Substitutions in a nanobody against a bacterial nuclease domain

The target is a Phage-Barnase-EndoU-ColicinE5/D-RelE like nuclease 2 domain-containing protein.

Target sequence: MAFSVNGVPIRLTRERWFHIVENHDELAGRYDDVLSTIENPDLILQGYGGALLAVRGMGRLRYLVVVYKELSSDDGFVLSAYFTRKIDRRKAIWKRSS

Starting nanobody, numbered sequentially like the target: QVQLVESGGGSVQAGGSLRLSCAASGTTLRRKDVGWFRQAPGKEREGVAALFYVVDSTYYADSVKGRFTVSLDNAKNTVYLQMNSLKPEDTALYYCAAILEPGGLGLEPDDFDYWGQGTQVTVSA

Backbone model:
């Protein structure tokens, strides 16, 4: 479990984690990176359907993206995660303070 | 060279059904984000439905929820849009579009890299 930048507890169950890795095998062994990206992102993007995308740079124009939802102030969950080289910064709704 | 080719458009009475197809070549659609857009005369192109591979989920515009279904046939490298209970307001040129490198969960035209030429759907009252 990780707390979002809004202080919302974000659940990542082992069942959900196994399904994520089945679809994105490059994430094997990165459970803690996923949780830390929720807690300390570089930026957060607005996605469709109320989804939030926590983004952390991994060097060489590679980004770890964690897709999650905040259902209430007291509950949220991880929907998916993946690596990408492409980030649409026009959708940023939160950025780390420098 | 990526190409997307739509088919299955035509004329139908209100309440009817059509199934659109979008065959891809030069890439596989498996593990890609794929969407359907439409443009009515005098209006901007709008997102209708998408398969978002990155979250293993589908999206539908509110105006088509419950009536349209998007699906992918990996063996034929083809995405479909099943359109049921069609209304005159669904009349438009329908486009298939794809993203090869995911960048976000958006359904705006500038979120998509590759486009078909479109297939016309006309729904009469």

Every structure, and every gain, loss or tie in binding, is a computational estimate rather than a measurement.

Round 1. I99V+G104I alters two CDR3 residues at the edge of contact: I99 grazes the target's K86, and G104 its L53 and Y82. The predicted interface is about as good as that of the starting design, which remains the incumbent. V99 makes no lasting contact, I104 rests against target D88 and K91, and the binder's G103 gains a backbone hydrogen bond to target Y82. The added contacts bring no evident net benefit.

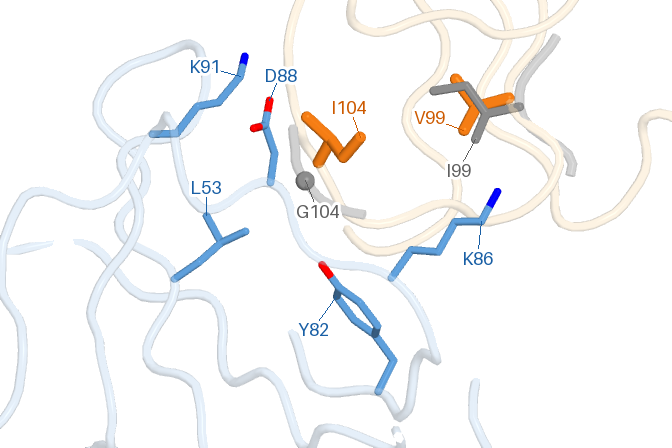
G104I and I99V near target L53, Y82, K86, D88 and K91, with old side chains gray, new ones orange and target residues blue. Only one of the repeated predictions is pictured each time, with dashes for its possible hydrogen bonds; the text goes by what most predictions agree on, which may be fewer bonds.

Round 2. V55N+L105I replaces CDR2's V55, which leans on target V67, and CDR3's L105, which lies against target Y48 and shares a backbone hydrogen bond with it. Predicted binding goes down, and the model cannot place the variant reliably. A polar amide may suit the nonpolar V67 poorly, or isoleucine's branch near the backbone may disturb the bond to Y48.

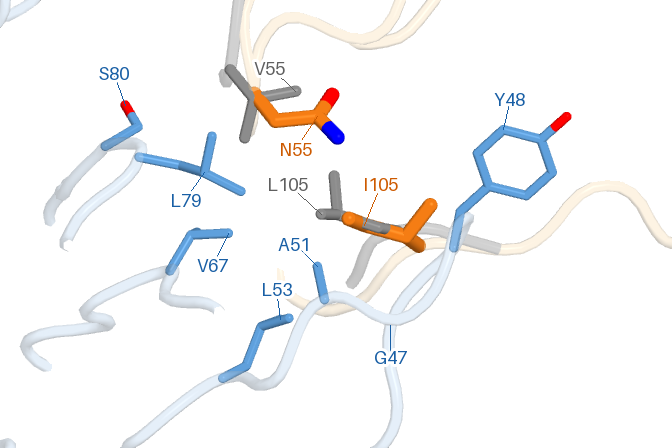
L105I and V55N with target Y48, L53, V67 and S80.

Round 3. V55I+Y59M changes the CDR2 residues touching target V67 and Y48, respectively. All told, the variant is predicted to bind more strongly, and it becomes the incumbent. I55 reaches target S80 as well as V67, while M59 keeps the Y48 contact. The binder's framework A61 gains a backbone hydrogen bond to Y48, though its E101 loses one to the backbone of target R85. Isoleucine's extra carbon may fill space, and flexible methionine may let the neighboring backbone settle closer.

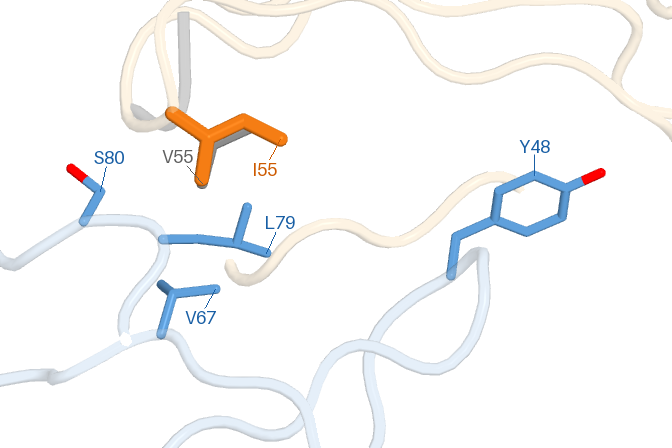
V55I beside target Y48, V67, L79 and S80.

Round 4. I55D+G104M replaces I55, seated against target V67 and S80, and G104, which skims target Q46, G47, L53 and Y82. The modelled grip is far looser than before, with no dependable pose. Burying a carboxylate beside valine would be costly, although methionine could also crowd the space that glycine leaves open.

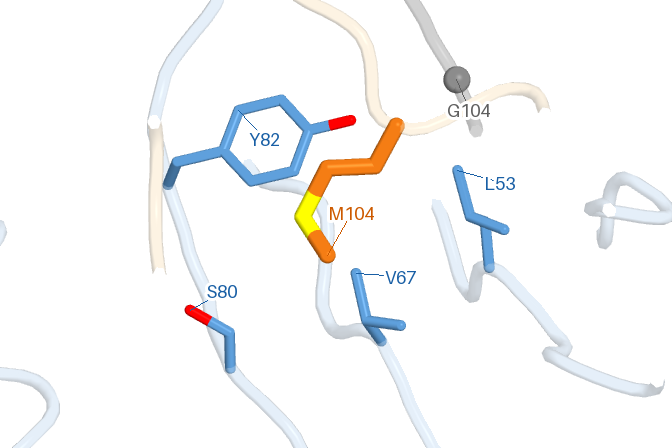
G104M near target L53, V67, S80 and Y82, with the variant laid onto the earlier design's pose.

Round 5. I55V+D111L shortens the side chain facing target V67 and S80 and removes CDR3's D111, which forms a salt bridge with target K91 near the like-charged D88. The computed effect on binding is strongly unfavorable, and no trustworthy placement emerges. Valine at 55 gives a defined pose in the starting design, so suspicion falls more on the lost salt bridge, though both changes may contribute.

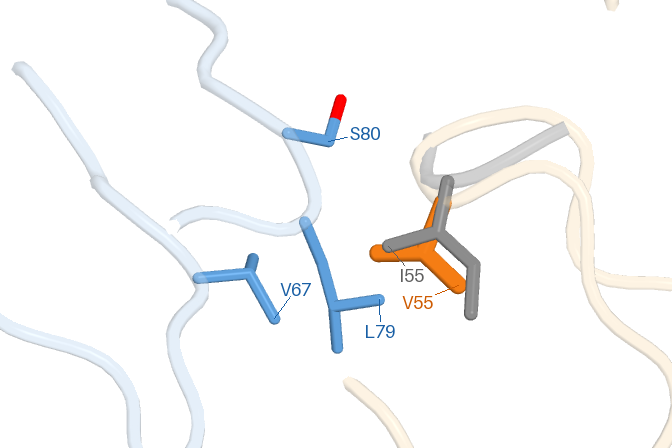
I55V beside target V67, L79 and S80.

Round 6. V54I+P102H changes two residues touching target Y82: V54 in CDR2, whose backbone also hydrogen-bonds to target S80, and P102 in CDR3. The predicted interface is worse than the incumbent's. Those contacts survive, H102 adds a backbone hydrogen bond to target T84, and the binder's E101 regains its bond to target R85. However, the binder's I55 leaves target S80 and its A61 loses the bond to target Y48, suggesting that the larger residues nudge the binder out of its seat.

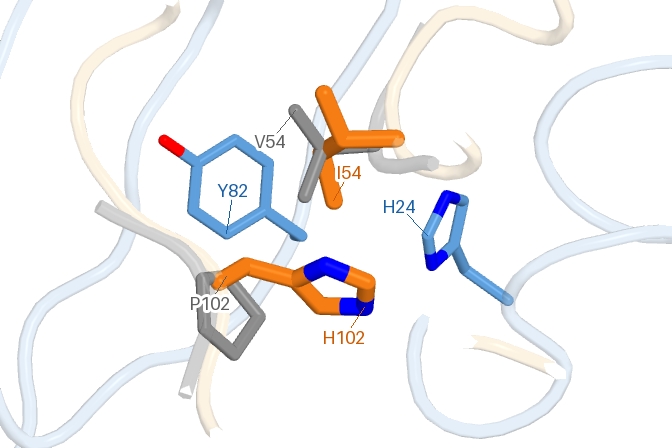
V54I and P102H with target H24 and Y82.

Round 7. V54F+P102G revisits the same pair against target Y82, enlarging one side chain and deleting the other. Predicted binding drops steeply, and the model settles on no convincing arrangement. Phenylalanine may be too bulky for the valine's place, while glycine gives up the proline ring that probably helps shape CDR3.

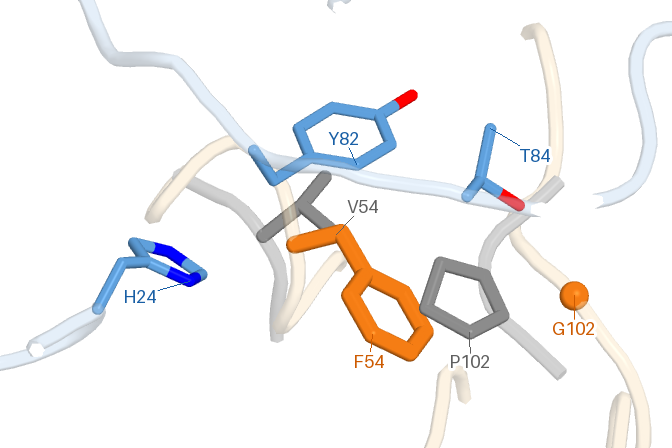
V54F and P102G near target H24, Y82 and T84, with the variant laid onto the earlier design's pose.

Round 8. V54D+L107V puts a charge where V54 meets target S80 and Y82, and trims CDR3's L107, which rests on target Y48. On balance, the variant is expected to bind more weakly. D54 hydrogen-bonds to target H24 and touches S80, V107 still meets Y48, and the binder's Y53 engages target N23 further. But the binder's I55 loses both target V67 and S80, and its A61 bond disappears. The new polar contacts seem a poor trade for that packing.

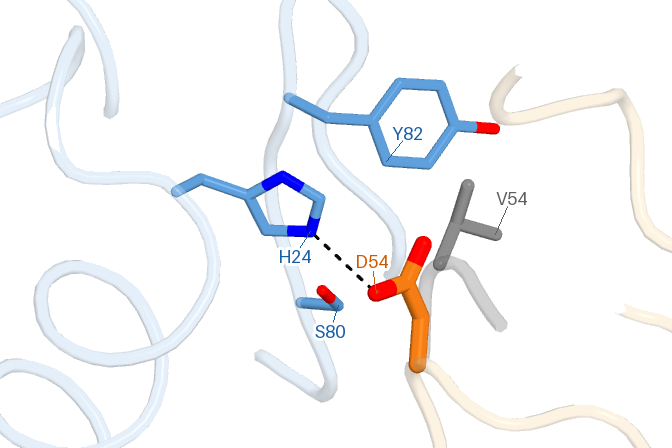
V54D with target H24, S80 and Y82.

Round 9. M59I+P102I places isoleucine where M59 touches target Y48 and where P102 touches target Y82. The predicted hold on the target is looser than before. Both isoleucines keep those partners, yet the binder again loses I55's contact with target S80 and A61's bond to Y48. Shape probably matters here as well as hydrophobicity.

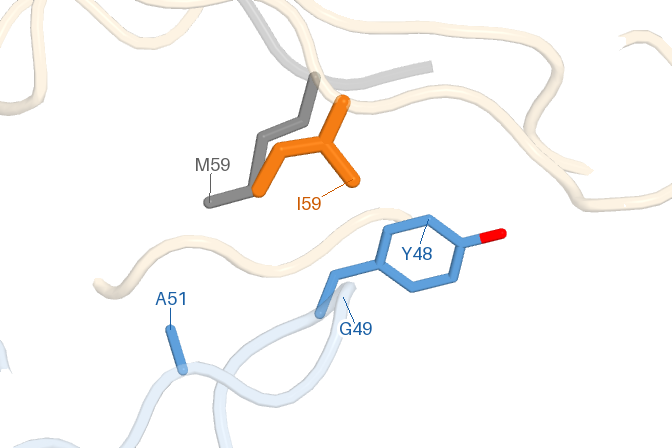
M59I beside target Y48, G49 and A51.

Round 10. Y53W+G104I replaces CDR2's Y53, which lies against target H24 and hydrogen-bonds to the backbone of target N23, and the lightly engaged G104. The computed verdict on binding is favorable, and both substitutions enter the incumbent. W53 keeps the H24 contact without the hydrogen bond, the binder's V54 now touches H24 too, and I104 meets target K91. Tryptophan's broader ring may cover the histidine better. G104I also appears in round 1's tie, which hints at a role for W53, but the partner substitution and background differ.

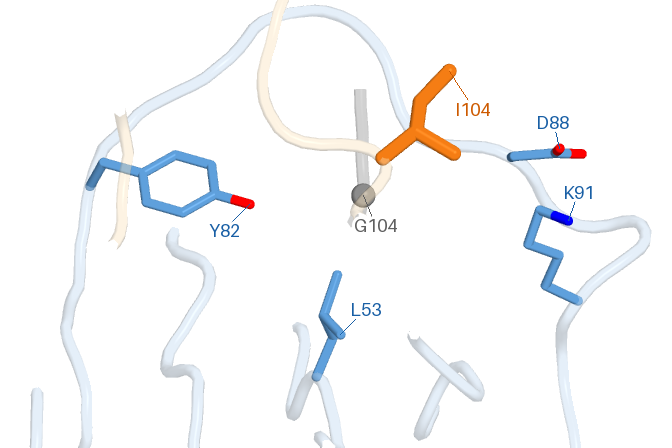
G104I with target L53, Y82, D88 and K91.

Round 11. V34L+I99E+L100E+P109V changes one CDR1 residue and three in CDR3, none in steady contact with the target. The predicted interface is far better than the incumbent's, and all four carry forward. The new residues make no steady contact either, while the binder's I104 shifts from target K91 to I87. Contacts do not explain so large a gain. CDR3 may be better shaped, or the added negative charge may complement the target's basic loop around K86.

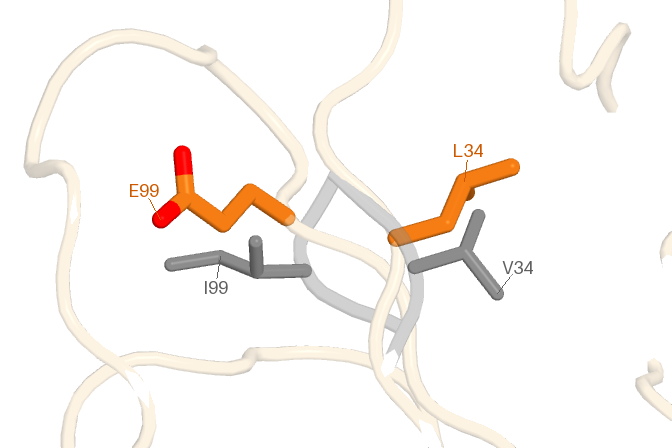
I99E and V34L, with no target residue close enough to be drawn.

Round 12. M59Y+I104G restores two starting residues, removing M59 from target Y48 and I104 from target K86 and I87. Predicted binding falls sharply. Y59 touches target Y48 and G49 and hydrogen-bonds to K69, and the binder's E99 pairs with K86, but G104 only brushes the surface. The binder also loses V54's packing against target H24 and A61's bond to Y48. The new polar links apparently cannot replace the snug nonpolar fit.

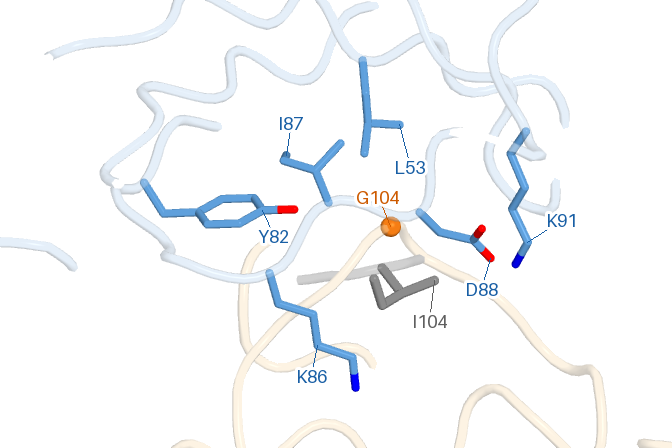
I104G with target L53, Y82, K86, I87, D88 and K91.

Round 13. P102T+L107T puts threonine in place of P102, now just grazing target T84, and of L107, against target Y48. Overall, the variant is predicted to bind much more weakly. T102 touches target K86 and I87 and makes a backbone hydrogen bond to Y82, while T107 stays on Y48. The binder's I104 slides from K86 to target K91, and the I55 contact with target S80 and the A61 bond both go. Proline may matter more for loop shape than for direct contact.

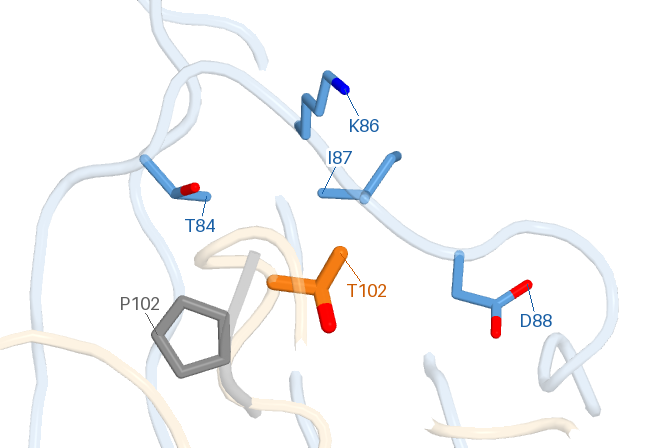
P102T near target T84, K86, I87 and D88, with the old binder laid onto the new pose.

Round 14. L107T+D111Y changes the leucine on target Y48 and the aspartate paired with target K91. The modelled grip is much looser than before. T107 loses steady contact, while Y111 hydrogen-bonds to target K86 and D88, and the binder's E108 takes over the K91 salt bridge. The binder's I104 leaves target I87, and A61's bond is lost. Threonine may be too small and polar to cover Y48, and a relocated salt bridge may hold CDR3 differently.

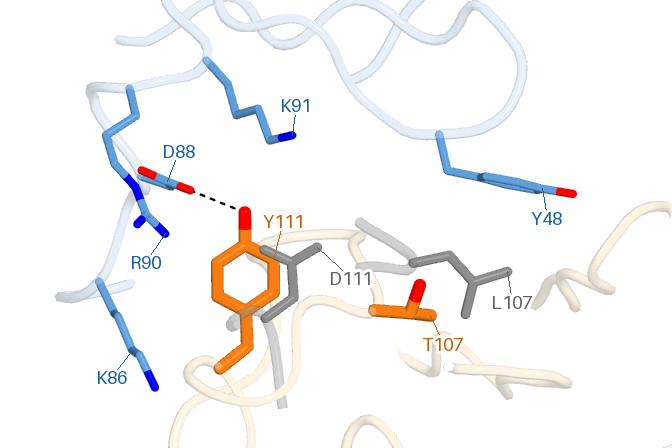
D111Y and L107T with target Y48, K86, D88, R90 and K91.

Round 15. W53F+D111S shrinks the ring against target H24 and removes the charge facing target K91. The predicted effect on binding is strongly unfavorable. F53 still touches H24, while S111 only skims target K86. Again the binder's E108 pairs with K91 and its A61 loses the bond to target Y48. With three different replacements of D111 now in losing variants, the aspartate looks useful despite the nearby target D88, though none is tested alone.

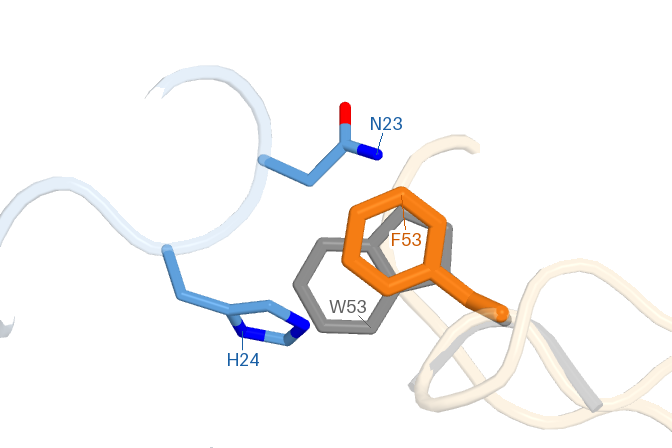
W53F beside target N23 and H24.

Round 16. I104V+L107Y shortens the residue on target K86 and I87 and enlarges the one on target Y48. The predicted interface is far worse than the incumbent's. V104 touches target I87, D88 and K91, and Y107 keeps Y48, but the binder loses V54's packing against target H24 and A61's bond. These losses lie outside CDR3, suggesting that a size mismatch at either position unsettles the wider fit.

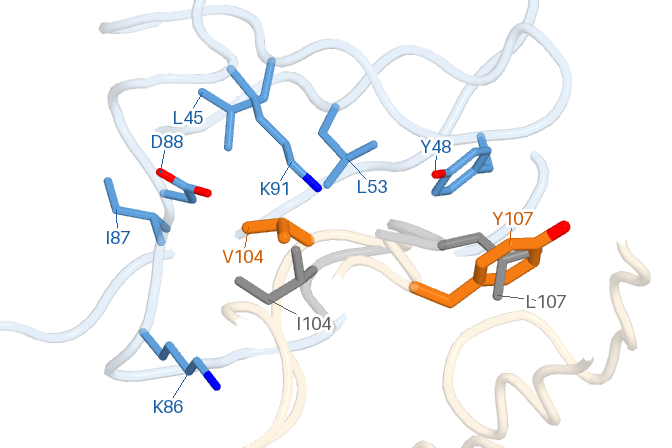
I104V and L107Y with target Y48, K86, I87, D88 and K91.

Round 17. F52I+M59R+G103H+D113E changes two CDR2 residues resting on target Y48, along with CDR3's G103, backbone-bonded to target Y82, and D113, salt-bridged to target K86. Predicted binding goes down heavily. The pose shifts: I52 and E113 lose steady contact, R59 stays on Y48, and H103 trades the Y82 bond for contact with K86. New salt bridges, from binder R31 to target D25 and binder E99 to K86, do not compensate. Probably too many supports move at once, and no single substitution can be blamed.

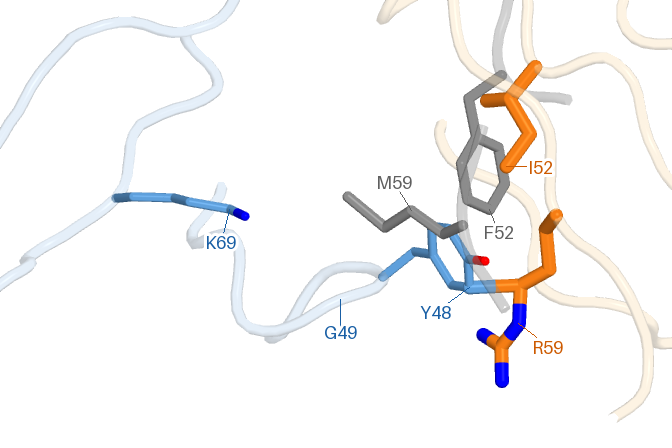
M59R and F52I with target Y48, G49 and K69.

Round 18. I55Q+D56Y replaces I55, against target V67 and S80, and its CDR2 neighbor D56, which hydrogen-bonds to target H19. Taken together, the changes are predicted to weaken binding greatly. Q55 turns to target Y48 and bonds to its backbone, while Y56 lies on target L79 and S80, giving up H19. The binder's V54 loses its hold on target H24, and A61's bond goes. As with asparagine and aspartate, a polar residue at 55 seems ill suited to V67.

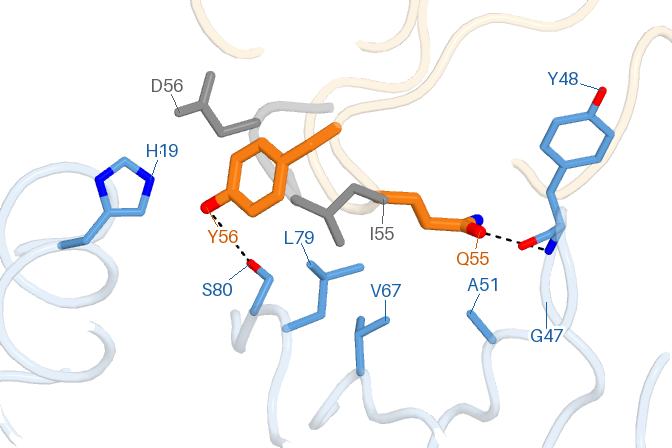
I55Q and D56Y with target H19, Y48, V67, L79 and S80.

The best design is the incumbent from round 11, carrying V34L+Y53W+V55I+Y59M+I99E+L100E+G104I+P109V. It has a confidently modelled interface and is predicted to bind far better than the start.

Final sequence: QVQLVESGGGSVQAGGSLRLSCAASGTTLRRKDLGWFRQAPGKEREGVAALFWVIDSTMYADSVKGRFTVSLDNAKNTVYLQMNSLKPEDTALYYCAAEEEPGILGLEVDDFDYWGQGTQVTVSA

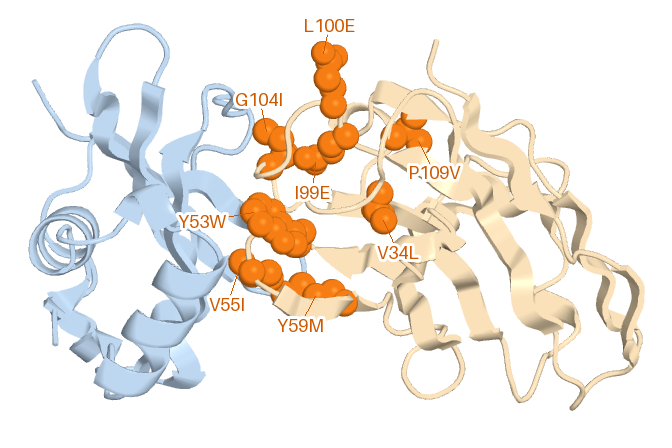
The final complex, with the target pale blue, the binder pale orange and side chains that differ from the start as orange spheres.

The predictions favor a closely fitted nonpolar core, although substitutions always come in groups, so single-position preferences are inferences. Target Y48 is the hub, covered by the binder's F52, M59 and L107 and hydrogen-bonded by the backbones of Y60, A61 and L105. The A61 bond is absent from every losing variant with a defined pose. In CDR2, the favored residues are a broad aromatic at 53 against target H24, a compact valine at 54 by target H24, S80 and Y82, isoleucine at 55 on target V67, and aspartate at 56 for target H19.

In CDR3, the predictions favor proline and glycine at 102 and 103, isoleucine at 104 against target K86 and I87, and leucine at 105 on target L53 and V67. Acidic residues suit the target's basic loop: the binder's E101 meets T84 and R85, its D111 pairs with K91, and its D113 with K86. The noncontacting L34, E99, E100 and V109 are best kept as a set. The predictions disfavor polar residues at 55, extra bulk or charge at 54, replacing P102 or L107, neutralizing D111, and trading well-fitted packing for additional hydrogen bonds.